A nanobody against an Mce family protein from Gordonia amarae

The nanobody covered a mostly helical surface of this Mce family protein from Gordonia amarae, together with neighbouring loops and a short stretch of strand. Structures and effects on binding were all computed, and none was measured.

The target sequence was MLFTGNGDDDEAGRAQALAAATTGVTTMLTADPADAEGFADRVIGTSAGQRRDQLTAARDSLIDAARGLATPSTGNVIVAGLRSDPTDGDAEGSTAQALLVAEASDPELVGSTAQGDRITLSVRLLRTADGWRITGAVPVKAGS

The starting nanobody was EVQLVESGGGLVQAGGSLRLSCVASGISIDKRLMAWYRQPPGNERDWVATIIGSFAMYADSVKGRFTVSRDNAKNTLYLQMNSLEPEDTATYYCWDAREKIWGQGTLVTVSS

The predicted pose of the binder on its target:
């Protein structure tokens, strides 16, 4: 399949932003009490900006939450889509917003309730020098 | 053994303020991942806010109006609610991530 001319950078930016959102949400929902430090470091590592700084400062709290699990938590992204195109393609400084639907064994960890296992997250993303990272992730109710 | 007990709910007029308390026993709340949820009458329980260490996150519907804090000396988590709207009417619950326990809730009614 041929890419359109000026659309190649936009397509790469969209794909990479969605991949980062998918990885980040899966990471947030996947915690093993036997590897609580790994969980915390992965959540921090998928983040950027103020979110990353705040999660780094709260690293012990993330570890504690994961260590308290009786069984490992699991998460699986079902659908992911951009709510907005990247502001500057795949260039550093570009931002995007995504909406993700996921299944989660422990939805309360990301601010949802166990009304079934399905949750919806609104995710903000930033293209850093090292790739796309999450700058915000909050649960949202299914749209009208 | 481990318990969370919410209090501070009541009837308030729109535009008013309330502070809810969640007193924990059997655990220390220091640095724990804890949250506030609410259940409007006839609806599902919705997320309000989460505190992780000193970092707090808020649902869009309450951001700028609600503040979560903790007082380790009293082993108490607070939810300060300002500029209350009728849509904030709900039973409010405290939740602890590690024990996965809920309090029994405190009712907030906001009249127009």
């Amino acid at each position: 399949m041929l890419f359109t001319g000026n659309g190649d950078d936009d397509e790469a930016g969209r794909a990479q932003a969605l991949a980062a959102a998918t990885t980040g949400v899966t990471t947030m929902l996947t915690a093993d009490p036997a590897d609580a430090e790994g969980f915390a470091d992965r959540v921090i590592g998928t983040s950027a900006g103020q979110r990353r700084d705040q999660l780094t400062a709260a690293r012990d709290s993330l570890i504690d939450a994961a260590r308290g699990l009786a069984t490992p938590s699991t998460g699986n992204v079902i659908v992911a889509g951009l709510r907005s195109d990247p502001t500057d393609g795949d260039a550093e400084g570009s931002t995007a917003q995504a909406l993700l639907v996921a299944e989660a064994s422990d939805p309360e960890l990301v601010g949802s309730t166990a009304q079934g296992d399905r949750i919806t997250l609104s995710v903000r993303l930033l293209r850093t020098a090292d790739g796309w990272r999450i700058t915000g992730a909050v649960p949202v109710k299914a749209g009208s | 053994e481990v318990q969370l007990v919410e209090s501070g709910g009541g009837l308030v007029q729109a535009g008013g303020s309330l502070r809810l308390s969640c007193v924990a026993s059997g655990i220390s709340i220091d640095k724990r991942l804890m949250a506030w949820y609410r259940q409007p009458p006839g609806n599902e329980r919705d997320w309000v806010a989460t505190i992780i260490g000193s970092f707090a996150m808020y649902a869009d519907s309450v951001k700028g109006r609600f503040t979560v804090s903790r007082d380790n000396a009293k082993n108490t988590l607070y939810l300060q609610m300002n500029s209350l709207e009728p849509e904030d009417t709900a039973t409010y619950y405290c939740w602890d991530a590690r024990e996965k326990i809920w309090g029994q809730g405190t009712l907030v009614t906001v009249s127009s």

Residues are numbered sequentially along each chain, without an antibody numbering scheme. Mutations always refer to the binder, and each design was built on the running best and compared with it.

At the start, the binder's CDR1 and CDR2 lay along the target helix that includes Q54, S61 and A65. In CDR3, R98 and K100 formed salt bridges with the target's D64 and D106, and W95 rested against its E108 and L109. Framework residues Y37, D46 and W47 reached the target's far loops and strand.

The first design combined K31R in CDR1 with S54T in CDR2 and was expected to enhance affinity. R31 kept the lysine's backbone hydrogen bond to the target's S61, packed against that serine and added a salt bridge to D64. T54 brushed the target's Q54, A57 and A58, where serine had made no steady contact. Arginine's longer reach may have helped, though neither mutation was tested alone. This became the running best.

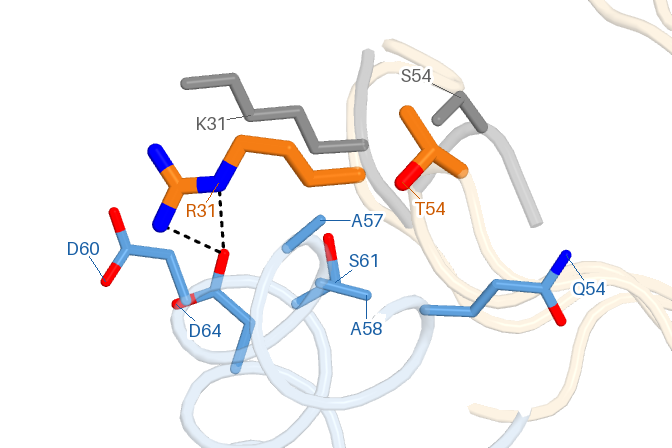
K31R and S54T near the target's Q54, S61 and D64, with old side chains gray, new ones orange and target residues blue. In every panel, a dashed line is a polar contact in that particular model; the discussion ignores those that don't recur across predictions.

L33F in CDR1 and A56P in CDR2 were also predicted to enhance affinity. Leucine had touched the target's L109, while the larger phenylalanine spanned both A65 and L109, plausibly covering more nonpolar surface. P56 only grazed the target's Q54. The binder's G53 regained a backbone hydrogen bond to the target's S61, while R31 lost its salt bridge. Both mutations were carried forward.

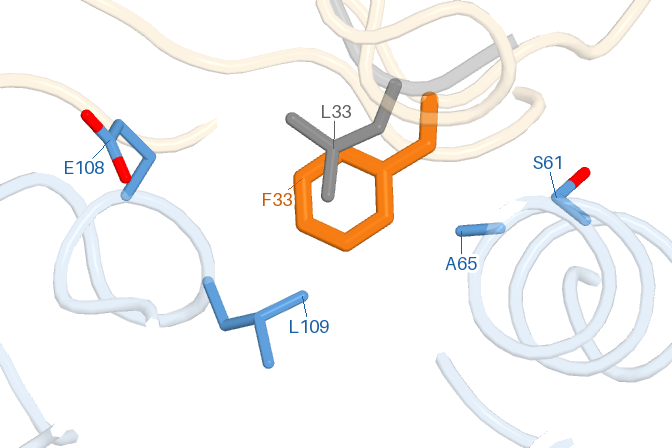
L33F beside the target's A65 and L109.

With F33A and M57L in CDR2, affinity was expected to fall sharply. No reliable binding mode emerged. Alanine removed the ring that had covered the target's A65 and L109, a likelier cause than replacing M57, which had only skimmed the target's R51.

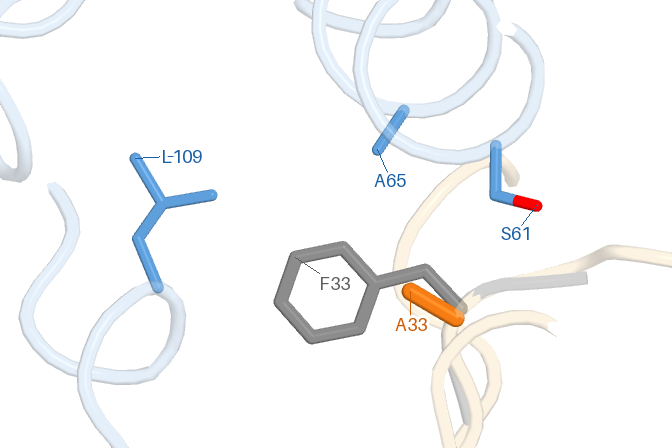
F33A overlaid on the earlier pose, by the target's A65 and L109.

G53D in CDR2 with R98K in CDR3 was expected to reduce affinity greatly. The complex could not be modelled with confidence. Glycine's backbone had bonded to the target's S61, and an aspartate so close to the helix may have been crowded or repelled by nearby acids. Lysine kept the positive charge that had paired with the target's D64.

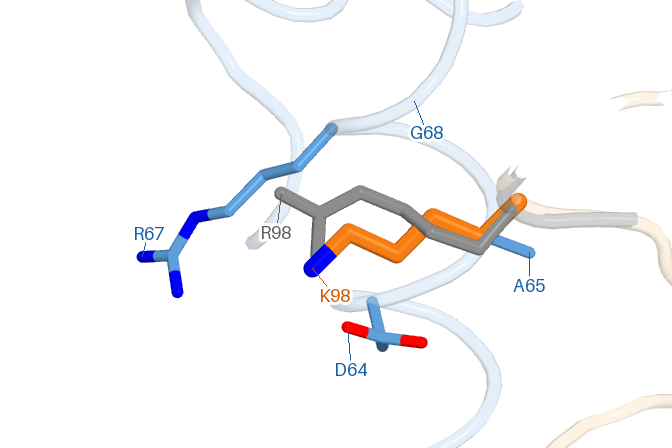
R98K overlaid on the earlier pose, by the target's D64, R67 and G68.

R32P in CDR1, F55H in CDR2 and R98K together brought a large predicted loss of affinity. The nanobody's placement became uncertain. F55 had packed against the target's R51, Q54 and L55, a site that may suit polar histidine less well. R32 had hardly touched the target, but proline could have bent its loop.

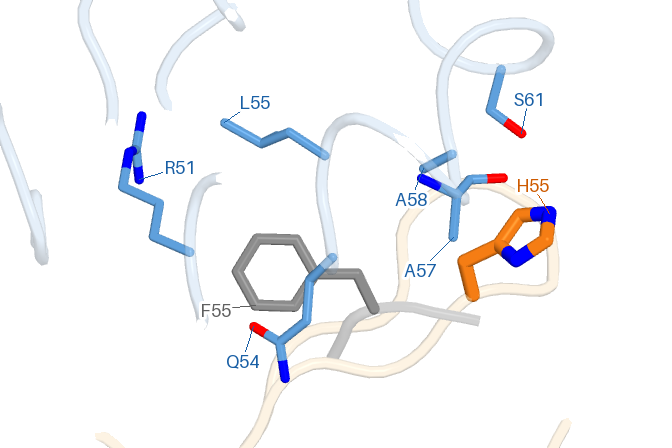
F55H beside the target's R51, Q54 and L55.

R32S with R98Q was expected to reduce affinity substantially. Neutral Q98 still lay against the target's D64 but lost the salt bridge and the packing on R67 and G68, gaining nothing nonpolar in return. S32 lightly touched the target's S61. The binder's R31 took over the pairing with D64, apparently without making up the loss.

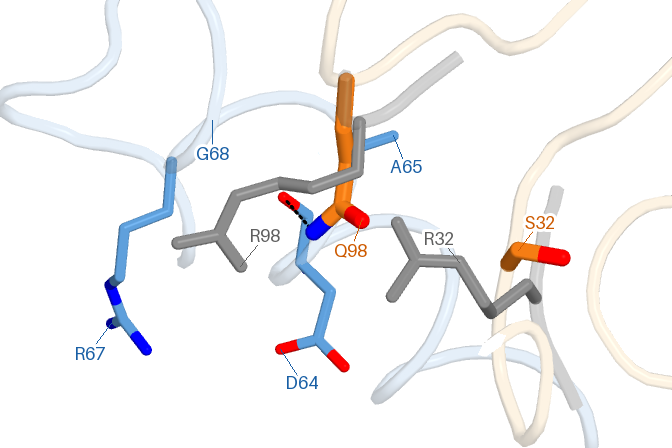
R98Q and R32S, with the target's D64, R67 and G68.

A steep drop in affinity was predicted for T54G with A97N in CDR3. G54 lost threonine's faint contact with the target's Q54, and the binder's R98 stopped packing on D64. N97 came near the target's A65, E108 and L109 without settling against them. A polar amide may fit that partly nonpolar site poorly, but these small changes do not fully explain the drop.

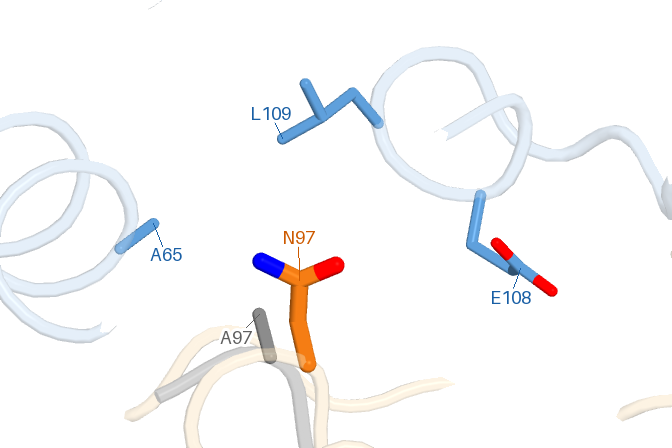
A97N near the target's A65, E108 and L109.

F33Q and W95F in CDR3 were expected to reduce affinity markedly. No dependable pose was found. Glutamine put a polar group where phenylalanine had covered the target's A65 and L109, and F95 offered a smaller ring to the target's E108. Either could have weakened the centre of the interface.

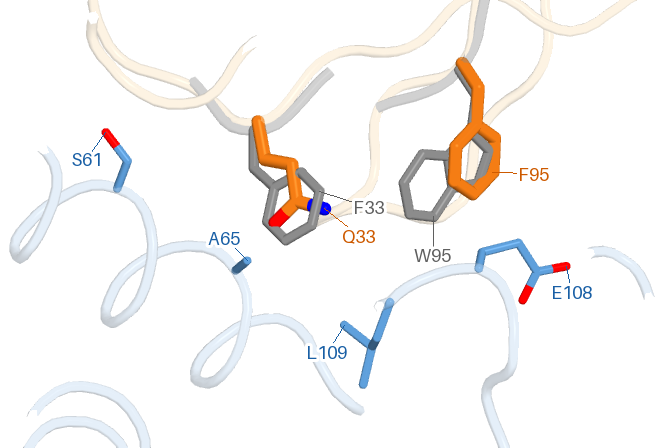
F33Q and W95F overlaid on the earlier pose, by the target's A65, E108 and L109.

For I52V and P56I in CDR2, combined with R98F, predicted affinity was much lower. The model gave no trustworthy complex. Valine shortened a side chain that had packed on the target's A58, S61 and L62, isoleucine removed proline's backbone restraint, and phenylalanine replaced the salt bridge to D64 with a rigid ring. Their shares could not be separated.

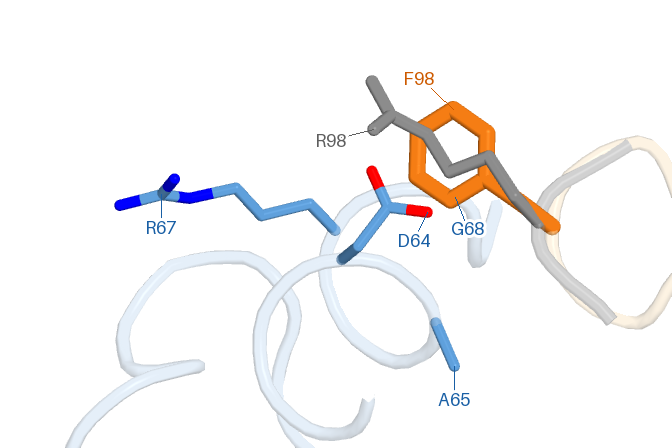
R98F overlaid on the earlier pose, by the target's D64, R67 and G68.

T54L, P56E and Y58I, all in CDR2, were expected to reduce affinity heavily. The binding mode was left unresolved. The binder's T54 and P56 had only brushed the target's Q54, and Y58 had no steady contact, so lost contacts explain little. The loop's shape may have changed.

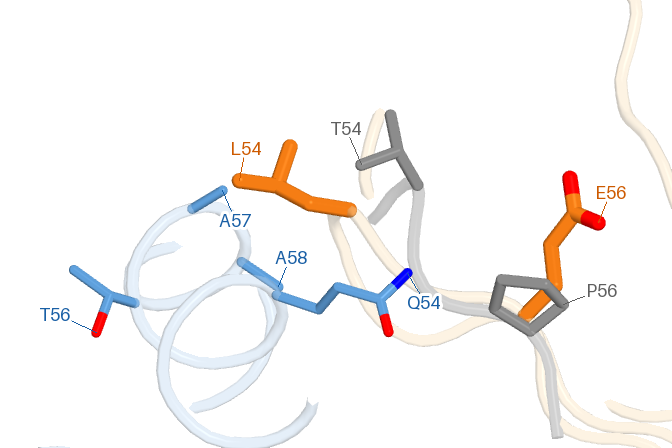
T54L and P56E overlaid on the earlier pose, by the target's Q54, A57 and A58.

R32L with Y58F likewise carried a large expected reduction in affinity. No convincing pose remained. R32 had been only marginally in touch with the target's D64, and Y58 lost just a hydroxyl, so the contacts do not account for this result.

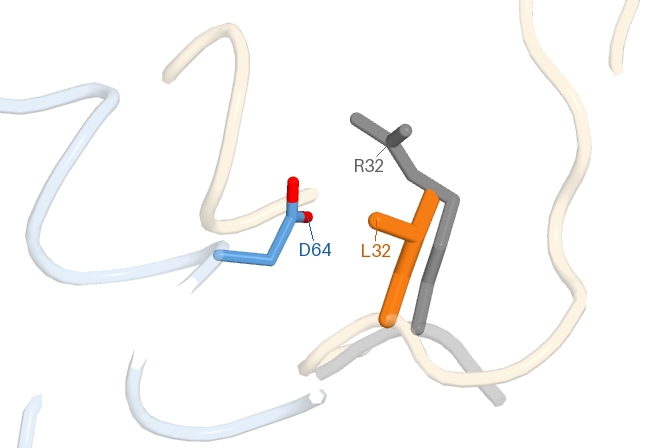
R32L overlaid on the earlier pose, by the target's D64.

R31Y, F55P and R98L were predicted to reduce affinity severely. The nanobody could not be placed reliably. Proline removed the ring lying on the target's R51, Q54 and L55 and may have distorted CDR2. The other two mutations removed positive charges near the target's D64, so no single cause stood out.

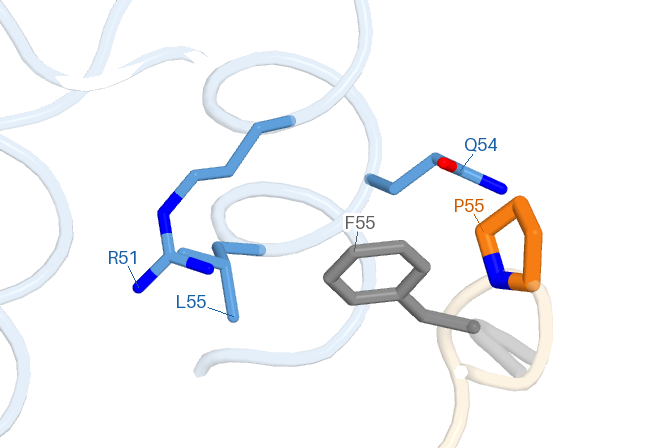
F55P overlaid on the earlier pose, by the target's R51, Q54 and L55.

R31K with Y58E was expected to leave affinity essentially unchanged. K31 made the same backbone hydrogen bond to the target's S61, and E58, like the tyrosine, had no lasting contact. Either basic residue therefore seemed acceptable at binder position 31. The running best, still the second design, was retained.

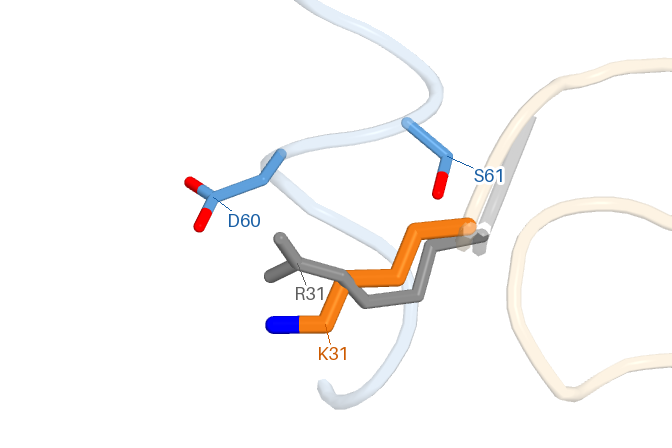
R31K beside the target's D60 and S61.

F33M, A97F and R98L together were expected to enhance affinity. Where alanine had merely grazed the target's A65, F97 packed against A65, L69, D106, E108 and L109. L98 gave up the salt bridge to the target's D64 and lay on A65, G68 and L69, while M33 kept the contact with L109. The binder's R31 paired with D64 again, and Y37 and W47 gained hydrogen bonds to the backbone of the target's S112 and G111. The likely benefit was a continuous nonpolar patch between two target helices, though no mutation was isolated. All three were carried forward.

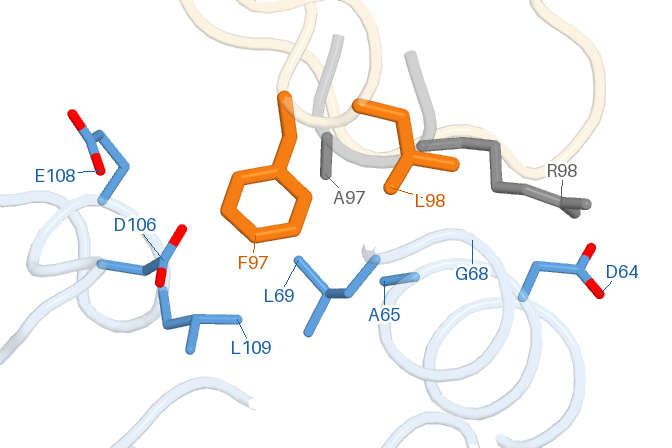
R98L and A97F among the target's A65, G68, L69 and L109.

R31Y, with T50D and F55I in CDR2, was expected to reduce affinity considerably. The predicted complex was unreliable. Tyrosine could not keep the salt bridge to the target's D64, and isoleucine replaced the flat ring on its Q54 and L55. Aspartate put a charge near the target's G111, possibly too close to E108.

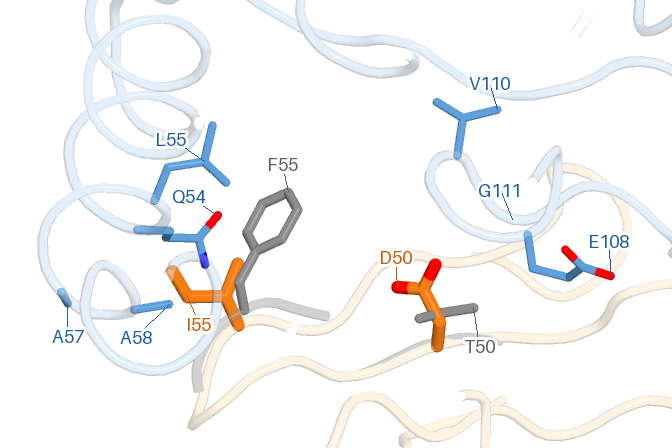
F55I and T50D overlaid on the earlier pose, by the target's Q54, L55, E108 and G111.

Affinity was predicted to drop far with R31N and F97I. No well-defined pose resulted. Asparagine lacked the length and charge to pair with the target's D64. Isoleucine, though nonpolar, probably could not fill the space from the target's L69 to L109 as the ring had.

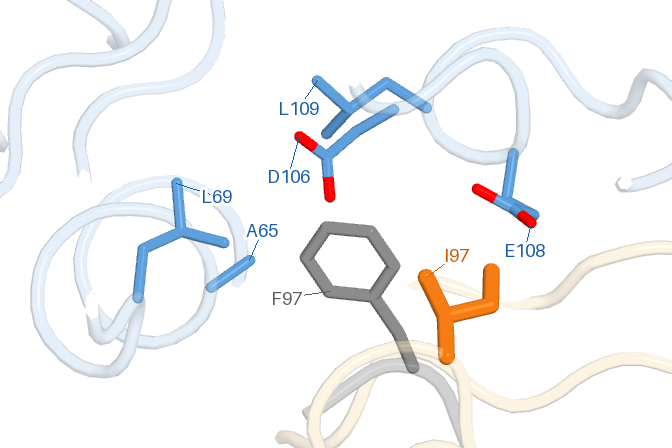
F97I overlaid on the earlier pose, by the target's A65, L69 and L109.

F55L, Y58H and F97E were expected to reduce affinity drastically. The pose was again uncertain. Glutamate would have put a negative charge into a nonpolar site flanked by the target's D106 and E108, the most plausible cause. Leucine also removed the ring from the target's Q54 and L55, whereas the binder's Y58 had only grazed V138.

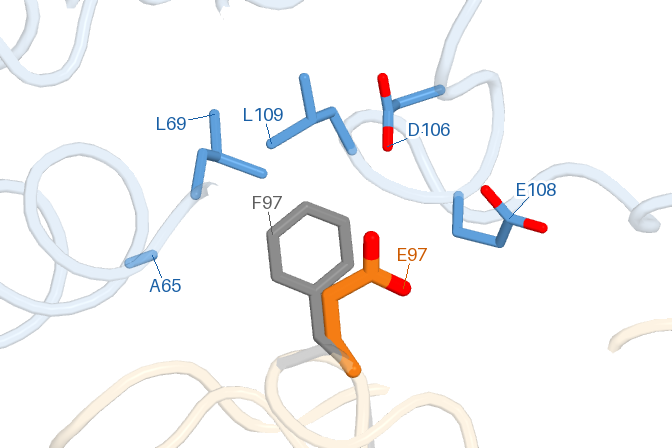
F97E overlaid on the earlier pose, by the target's L69, D106, E108 and L109.

R31Y with G53H gave a large expected reduction in affinity. No credible complex was predicted. Tyrosine removed the charge facing the target's D60 and D64, and histidine added bulk where glycine's backbone had bonded to S61. Both may have pushed the loops off the helix.

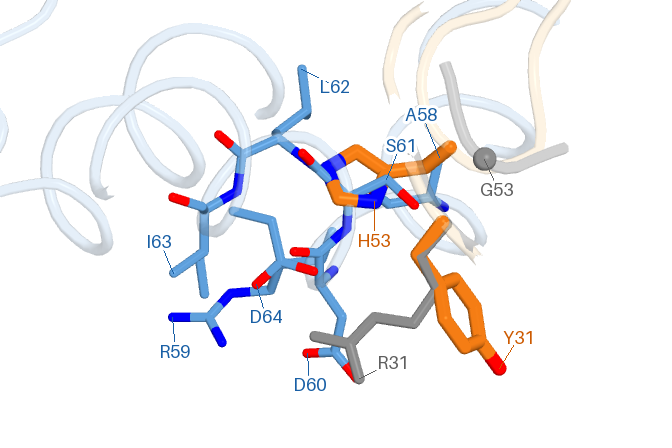
R31Y and G53H overlaid on the earlier pose, by the target's D60, S61 and D64.

The best design overall was the fourteenth, which differed from the start by K31R, L33M, S54T, A56P, A97F and R98L. Its interface was modelled with confidence, and it was expected to enhance affinity greatly over the starting nanobody.

Its sequence was EVQLVESGGGLVQAGGSLRLSCVASGISIDRRMMAWYRQPPGNERDWVATIIGTFPMYADSVKGRFTVSRDNAKNTLYLQMNSLEPEDTATYYCWDFLEKIWGQGTLVTVSS

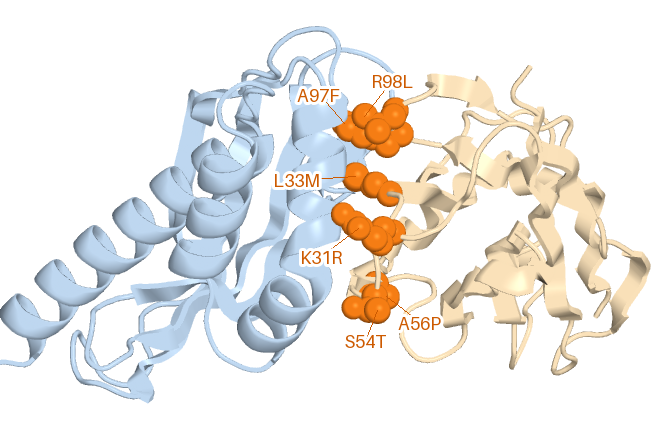
The final complex, with the target pale blue, the binder pale orange and side chains that differ from the start as orange spheres.

The predictions favored nonpolar cover of the target's A65, L69 and L109: phenylalanine at binder position 97, leucine at 98 alongside it, and a sizeable hydrophobic residue at 33. Along the target's first contact helix, they favored arginine or lysine at binder position 31, glycine at 53 against S61, isoleucine at 52 and phenylalanine at 55. The binder's W95, K100, Y37, D46 and W47 supplied the other main contacts, with K100 and D46 pairing with the target's D106 and K141. Since mutations always came in groups, individual preferences remain inferences. The predictions disfavored small or polar residues at 33, polar or acidic ones at 97, side chains at 53, loss of the positive charge at 31, and replacement of the ring at 55.